# Shaping a nanobody against an HD domain protein

An aspartate sits where a helix of the HD domain protein gives way to a loop, placing a negative charge beside a patch of leucines and tyrosines. This surface is the target for a nanobody, a single antibody domain with three binding loops, CDR1, CDR2 and CDR3.

Target sequence: MNTNALVKDTLFKMIRYFGNDVKRINHAMKVHTFAKAIGESETISDNQLQLLEVAAILHDIGIKESERKYNSSSGTHQEIEGPPIARELLSDFQLESEIVDRICYLIGNHHTYSNVDGIDFQILIEADLLVNIFEDSLSEQAIKLLKEKYFKTKAGIVILECMYGVH

Starting nanobody: EVQLVESGGGLVQTGGSLRLSCTASGSLSVFYKMGWYRQVPGTQYELVAGIDSRGSTNYEDSVKGRFTISRDNAKNTLYLQMNSLKPEDTGMYYCAGWLLRNLPLSWGQGTQVTVSS

Predicted starting complex, target first:
Amino acid sequence: MNTNALVKDTLFKMIRYFGNDVKRINHAMKVHTFAKAIGESETISDNQLQLLEVAAILHDIGIKESERKYNSSSGTHQEIEGPPIARELLSDFQLESEIVDRICYLIGNHHTYSNVDGIDFQILIEADLLVNIFEDSLSEQAIKLLKEKYFKTKAGIVILECMYGVH
Amino acid sequence: EVQLVESGGGLVQTGGSLRLSCTASGSLSVFYKMGWYRQVPGTQYELVAGIDSRGSTNYEDSVKGRFTISRDNAKNTLYLQMNSLKPEDTGMYYCAGWLLRNLPLSWGQGTQVTVSS
Repeated sequence: MNTNALVKDTLFKMIRYFGNDVKRINHAMKVHTFAKAIGESETISDNQLQLLEVAAILHDIGIKESERKYNSSSGTHQEIEGPPIARELLSDFQLESEIVDRICYLIGNHHTYSNVDGIDFQILIEADLLVNIFEDSLSEQAIKLLKEKYFKTKAGIVILECMYGVH
Repeated sequence: EVQLVESGGGLVQTGGSLRLSCTASGSLSVFYKMGWYRQVPGTQYELVAGIDSRGSTNYEDSVKGRFTISRDNAKNTLYLQMNSLKPEDTGMYYCAGWLLRNLPLSWGQGTQVTVSS
């Protein structure tokens, strides 16, 4: 399966899984777009980019089950529930087990910023933060602090500065 | 780094009152939300009261009507007014702040509250 088909099919699986939860679908699509843009600008390998795009689409897939089981969308509960769901959704794609394991690792740790262990993870975090800054209506001071602590890629920093006028 | 320092704990009799303060080393506007947590030794941390950036508050059921969370942005200070204290309110009280809904930024060192019968 080529990269475009994999990303498209993953997107449709995510949409069908969330159903009428349009807010979660739109969030995932925005994170995916930022992750792709940063990954291409940082010239990561095609294999890393494919992995990153799939992980970005599925990164919040655990929210629905977390709310059902725990009445909570906390980062910890999402990190527990996301990986099994992602593994099931990806089972039809005949991906190498190492790729699926890495995608599940990213999903299972995407709220645990002390565990960032690679450029793919770093890009996913920056993409998710770019979306959450708007969704959580962060103040200018909070955005500056977020930039200082968590943004490391050149492309992610450029995007943040353009969108919010922080320097 | 934004530091949070709690004060105002102490020993008080049942039915008494205390006011806890949490002073930040910077503007409170960096926090998406802030809150007070408590822990009785050997137990898990429990959210007591929270306040978001819009001023919306939430309280643990056992403290509703007795505790009031508030903030003074000019003084960079979060408060917890605790009235009608009970022995069950005894514990170490911590101030905490989040940069995003799911991203903790700061915890304080804690202040002890002891309610005697």

Residues are numbered sequentially along each chain, not by an antibody convention. Every structure here is modeled, and every statement about binding is a prediction rather than a measurement.

In the starting model, the aspartate, target Asp136, forms a salt bridge with binder Arg101 and touches binder Tyr32 and Leu100. Binder Leu99 and Leu105 rest on the target helix bearing Ala142, Leu145 and Leu146, while binder Asn102 and Leu103 reach target His111 and Tyr113. Each variant is made from the running best, which at first is this design.

## Tyr32→Asn and Leu100→Trp

Binder Tyr32, in CDR1, lies against target Asp136, and binder Leu100, in CDR3, touches target Asn132, Asp136 and Leu138. Predicted affinity after swapping them for asparagine and tryptophan stands far below that of the running best.

The variant has no reliable modeled placement, so its contacts are unknown. Losing a ring at one position or forcing a large one into the other could be responsible.

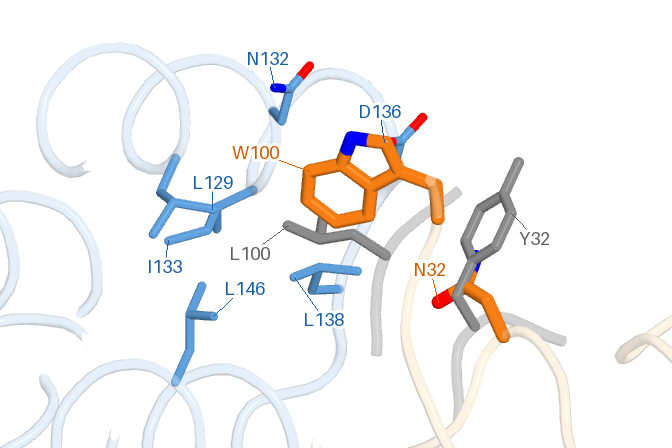
The Tyr32→Asn and Leu100→Trp swaps, with old side chains in gray, new ones in orange, and target residues including Asn132, Asp136 and Leu138 in blue. These views use one predicted model apiece and draw its polar contacts as dashes; the text goes by what most predictions agree on, which may be fewer bonds.

## Ser53→Asn

Binder Ser53, in CDR2, makes no lasting contact with the target. The Ser53→Asn variant is classified as affinity-enhancing in the prediction.

The new amide hydrogen-bonds to the backbone of target Asp136 and Ser137, probably because asparagine spans a gap that serine cannot. Binder Tyr32 also gains contact with target Leu138, and binder Leu99 with target Leu145, while binder Leu105 leaves target Lys149. The swap is carried forward.

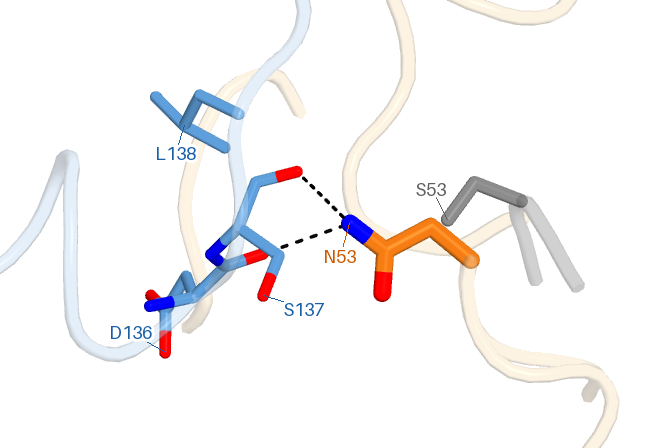
Ser53→Asn beside target Asp136, Ser137 and Leu138.

## Leu99→Gln

Binder Leu99, in CDR3, nestles against target Ala142, Leu145 and Leu146. With Leu99→Gln, the predicted affinity of the binder for the target falls sharply.

No dependable complex emerges. Glutamine is close to leucine in size, so the likely cost is a polar amide on a helix face whose side chains offer it no hydrogen bonds. Leucine stays.

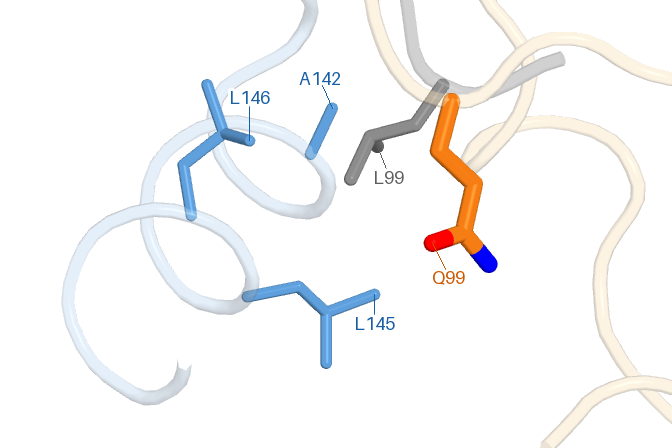
Leu99→Gln with target Ala142, Leu145 and Leu146.

## Tyr32→Arg and Leu100→Tyr

Binder Tyr32 and Leu100 both touch target Asp136 and Leu138, and the leucine also meets target Asn132 and Leu146. When they become arginine and tyrosine, predicted binding suffers greatly.

The modeled arrangement is too uncertain to read. Both swaps bring polar groups toward the target's leucines, which may spoil the packing, but this variant cannot separate their effects. Neither is kept.

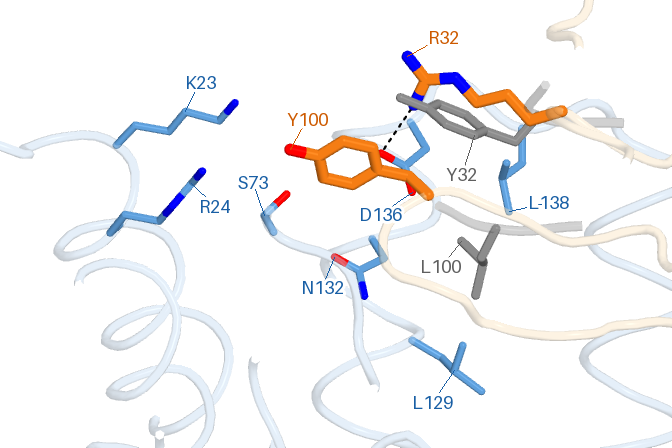
Tyr32→Arg and Leu100→Tyr among target residues including Leu129, Asn132, Asp136 and Leu138.

## Leu99→Phe

Binder Leu99, still against target Ala142, Leu145 and Leu146, now becomes phenylalanine. For this variant, computed affinity is greatly decreased relative to the running best.

The binder finds no convincing position, and the swap is dropped. Taken with the glutamine result, this suggests that hydrophobicity alone is insufficient: a broad, flat ring may not fit where a branched leucine does.

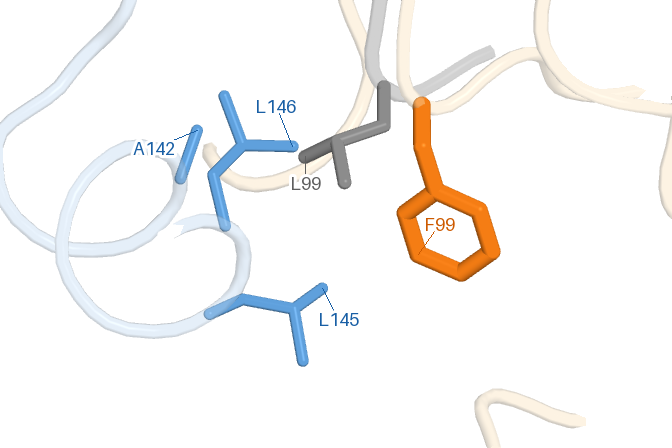
Leu99→Phe beside target Ala142, Leu145 and Leu146.

## Arg101→Ser and Leu105→Val

In CDR3, binder Arg101 pairs with target Asp136 but also lies near the like charge of target Lys23. Binder Leu105 touches target Leu145. Applied to the running best, the swaps to serine and valine strongly disfavor predicted binding.

There is no trustworthy structure to inspect. Both side chains become shorter, so the loop may lose polar and nonpolar support together, though neither swap can be blamed individually. Both are discarded.

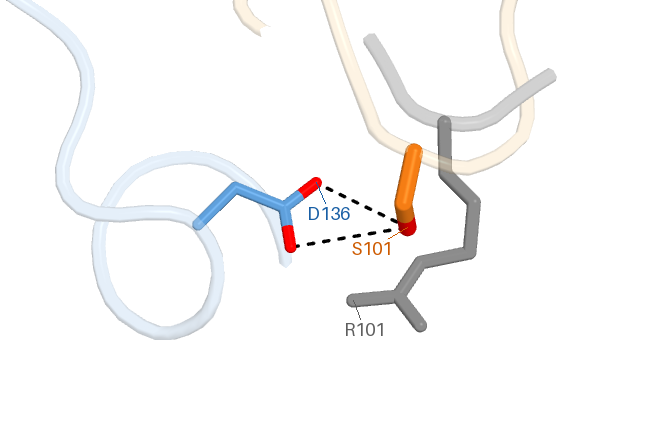
Arg101→Ser with target Asp136.

## Tyr32→Arg

Binder Tyr32, resting on target Asp136 and Leu138, becomes arginine with no accompanying swap. Expected affinity after Tyr32→Arg stands far below that of the running best.

The complex again cannot be modeled with confidence, and tyrosine stays. This swap alone could account for the earlier loss with Leu100→Tyr, leaving that partner's effect unknown. A nearby aspartate does not guarantee a useful salt bridge, and the ring's packing probably matters more here than an opposite charge.

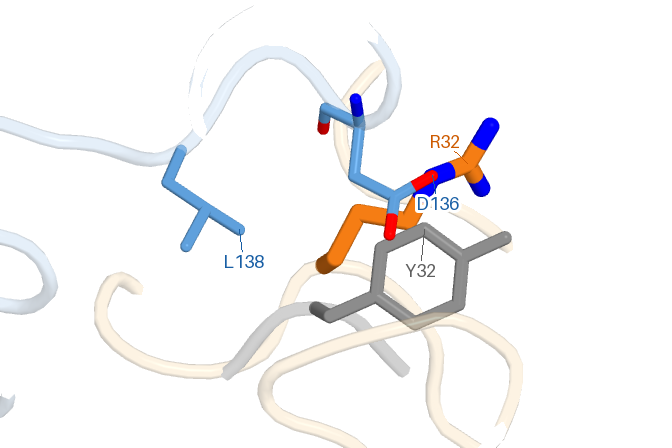
Tyr32→Arg beside target Asp136 and Leu138.

## Arg101→Trp

Binder Arg101, salt-bridged to target Asp136 and close to target Lys23, becomes tryptophan. The prediction classifies this variant as roughly affinity-neutral.

The indole settles against target Gly75 and His111. Binder Val30 gains contact with target Gln141 and binder Arg54 bonds to the backbone of target Glu135, while binder Asn102 loses its hydrogen bond to target Gly75. New contacts and relief from charge repulsion plausibly offset the lost interactions. With no clear gain, arginine stays.

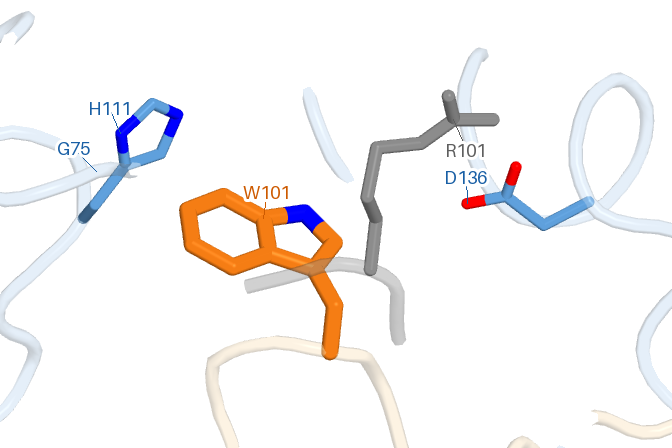
Arg101→Trp with target Gly75, His111 and Asp136.

## Val30→Ile

Binder Val30, in CDR1, touches target Ala142 in the running best. With Val30→Ile, the modeled affinity of the binder for the target rises.

Isoleucine reaches both Gln141 and Ala142 of the target, and binder Arg54 gains a hydrogen bond to the backbone of target Glu135. The extra carbon probably fills spare room while preserving valine's branched shape. Ile30 joins Asn53 in the running best.

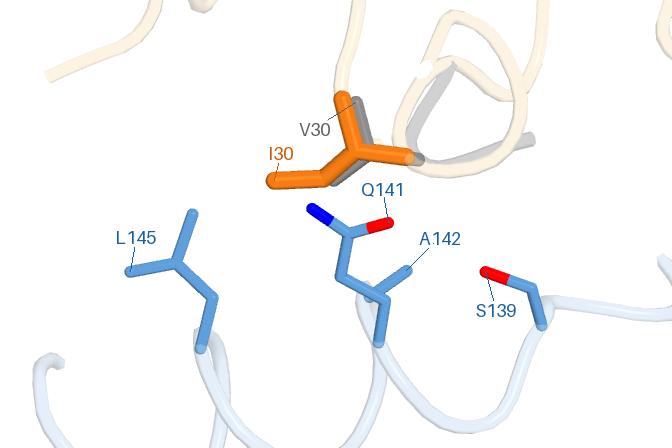
Val30→Ile near target Ser139, Gln141, Ala142 and Leu145.

## Asn102→Ser

Binder Asn102, in CDR3, lies against target Gly75 and His111 and hydrogen-bonds to the glycine's backbone. With serine in its place, predicted binding suffers severely.

No clear binding geometry emerges. Serine can still form hydrogen bonds, but it may be too small to cover this surface. The swap is not kept.

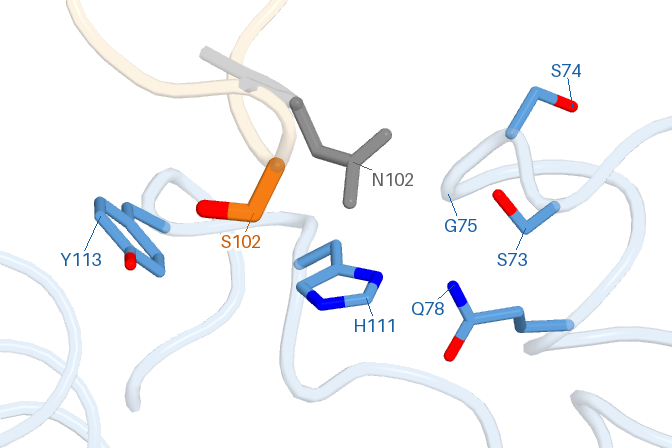
Asn102→Ser among target residues including Ser74, Gly75 and His111.

## Leu105→Pro

Binder Leu105, in contact with target Leu145, becomes proline. This variant has decreased predicted affinity relative to the running best.

Proline makes no consistent target contact. Binder Arg54 also loses its bond to target Glu135, and binder Asn102 comes away from target Gly75. These more distant losses suggest that proline's constrained backbone shifts how the binder sits. Leucine is retained.

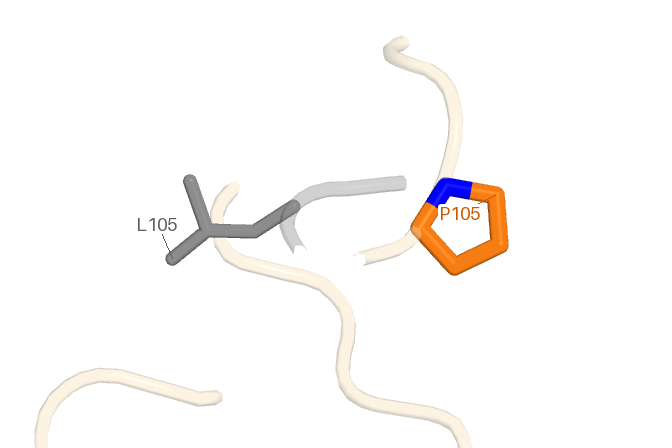
Leu105→Pro, with the old binder laid onto the new pose and no target residue close enough to be drawn.

## Asn102→Phe and Leu103→Gln

Binder Asn102 contacts target Gly75 and His111, while its neighbor Leu103 leans on target Tyr113 and Tyr150. Applied to the running best, the swaps to phenylalanine and glutamine favor predicted binding.

Binder Phe102 gives up the hydrogen bond to target Gly75 but spreads across target Ser74, Gly75 and His111. Binder Gln103 keeps contact with target Tyr113 and bonds to the backbone of target His111. Elsewhere, binder Leu100 trades target Leu146 for Tyr150, and binder Ile30 leaves target Ala142.

A flat ring can lie close to a glycine, and an amide suits exposed backbone, so either swap or both may supply the gain. They are carried forward together.

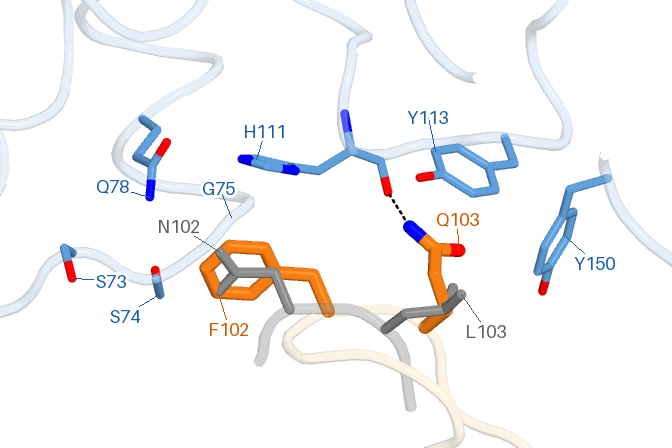
Asn102→Phe and Leu103→Gln with target residues including Ser74, Gly75, His111, Tyr113 and Tyr150.

## Ile30→Gln and Leu99→Val

Binder Ile30 now rests on target Leu145, and binder Leu99 on target Ala142, Leu145 and Leu146. Computed affinity after swapping them for glutamine and valine stands far below that of the running best.

The variant cannot be placed reliably. One swap adds polarity and the other shortens a side chain, and either could weaken the cover over this nonpolar helix face. Neither is kept.

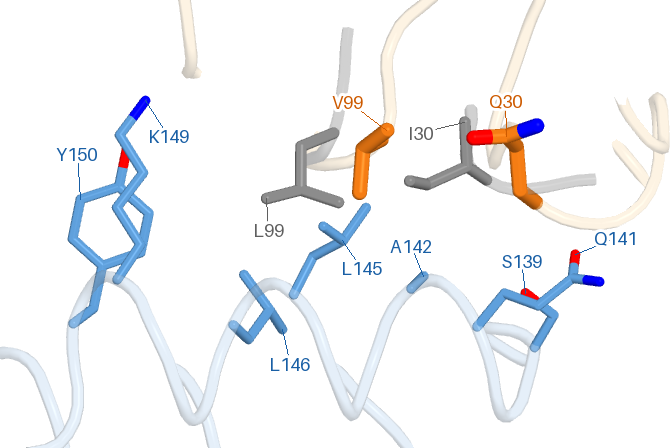
Ile30→Gln and Leu99→Val beside target residues including Gln141, Ala142, Leu145 and Leu146.

## Ser29→Leu

Binder Ser29, in CDR1, hydrogen-bonds to target Gln141 and, through its own backbone, to target Ser139. The Ser29→Leu variant is predicted to be strongly affinity-reducing.

Its contacts remain unresolved. Leucine lacks the hydroxyl, and its bulk may also keep the backbone from approaching the target. Serine stays.

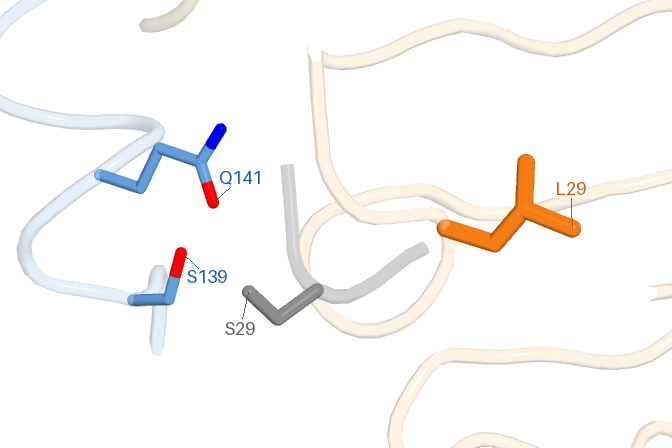
Ser29→Leu near target Ser139 and Gln141, with the variant laid onto the earlier design's pose.

## Arg54→Phe and Leu99→Ile

Binder Arg54, in CDR2, hydrogen-bonds to target Ser137 and the backbone of target Glu135. Binder Leu99 covers target Ala142, Leu145 and Leu146. With phenylalanine and isoleucine in their places, the expected affinity for the target falls steeply.

No credible complex results. The phenyl ring cannot replace arginine's hydrogen bonds, and isoleucine branches closer to the backbone than leucine does. Either difference might explain the loss, and both swaps are dropped.

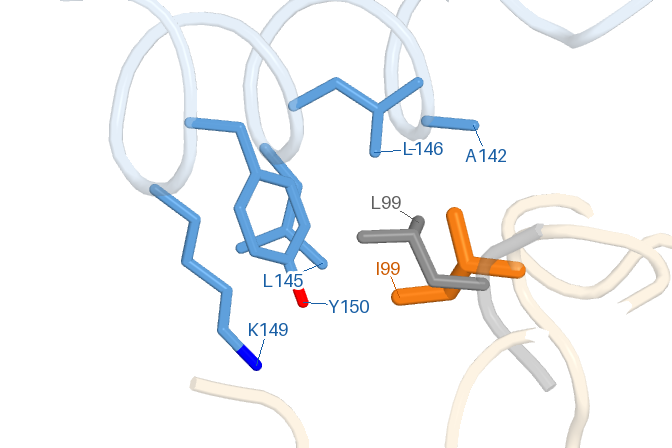
Leu99→Ile with target residues including Ala142, Leu145 and Leu146.

## Tyr32→Arg and Asn53→Thr

Binder Tyr32 touches target Asp136 and Leu138, and binder Asn53 bonds to the backbone of target Asp136 and Ser137. When they become arginine and threonine, predicted binding suffers heavily.

The binder's position is uncertain, and neither swap is kept. Threonine may be too short to reach the target backbone, but Tyr32→Arg alone causes a large predicted loss in an earlier design, so threonine's part is unknown.

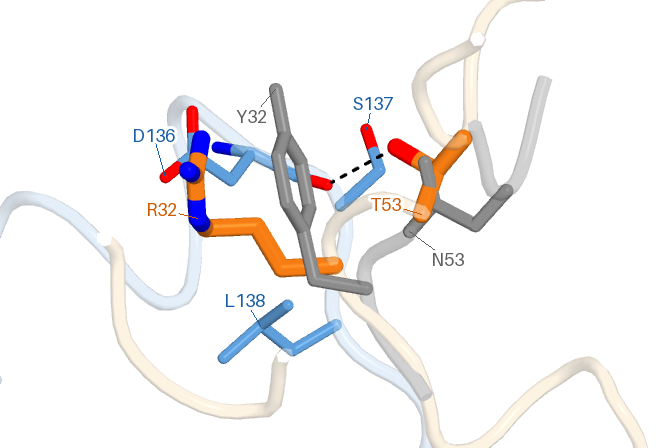
Tyr32→Arg and Asn53→Thr beside target Asp136, Ser137 and Leu138.

## Val30→Ile, Ser53→Asn, Asn102→Phe and Leu103→Gln together

The best design overall carries these four swaps. It is predicted to bind far better than the starting nanobody, and its interface is modeled with confidence.

Final sequence: EVQLVESGGGLVQTGGSLRLSCTASGSLSIFYKMGWYRQVPGTQYELVAGIDNRGSTNYEDSVKGRFTISRDNAKNTLYLQMNSLKPEDTGMYYCAGWLLRFQPLSWGQGTQVTVSS

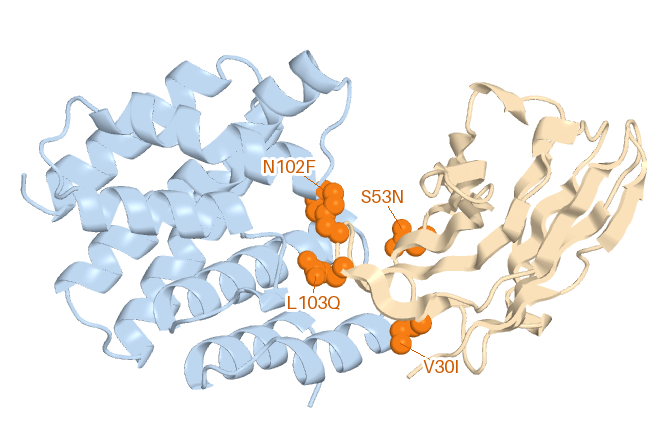
The whole final complex, with the target in pale blue, the binder in pale orange, and side chains that differ from the start as orange spheres.

## What the predictions favor

On the target helix bearing Ala142, Leu145 and Leu146, the predictions favor closely fitted aliphatic side chains: binder Ile30, Leu99 and Leu105. Binder Leu100 extends this nonpolar cover to target Leu129 and Tyr150, although no variant tests it alone.

Along the target stretch from Glu135 to Gln141, they favor hydrogen bonds from binder Ser29, Asn53 and Arg54, with the ring of binder Tyr32 against target Asp136 and Leu138. The salt bridge from binder Arg101 appears replaceable, since tryptophan does about as well through other contacts. Around target Gly75, His111 and Tyr113, they favor a ring at binder position 102 paired with an amide at 103.

The binder swaps they argue against most directly are glutamine or phenylalanine at 99, arginine at 32, leucine at 29, serine at 102 and, less strongly, proline at 105. Overall, the predictions favor preserving the shape of the nonpolar contacts while extending side chains to reach nearby surface and exposed target backbone.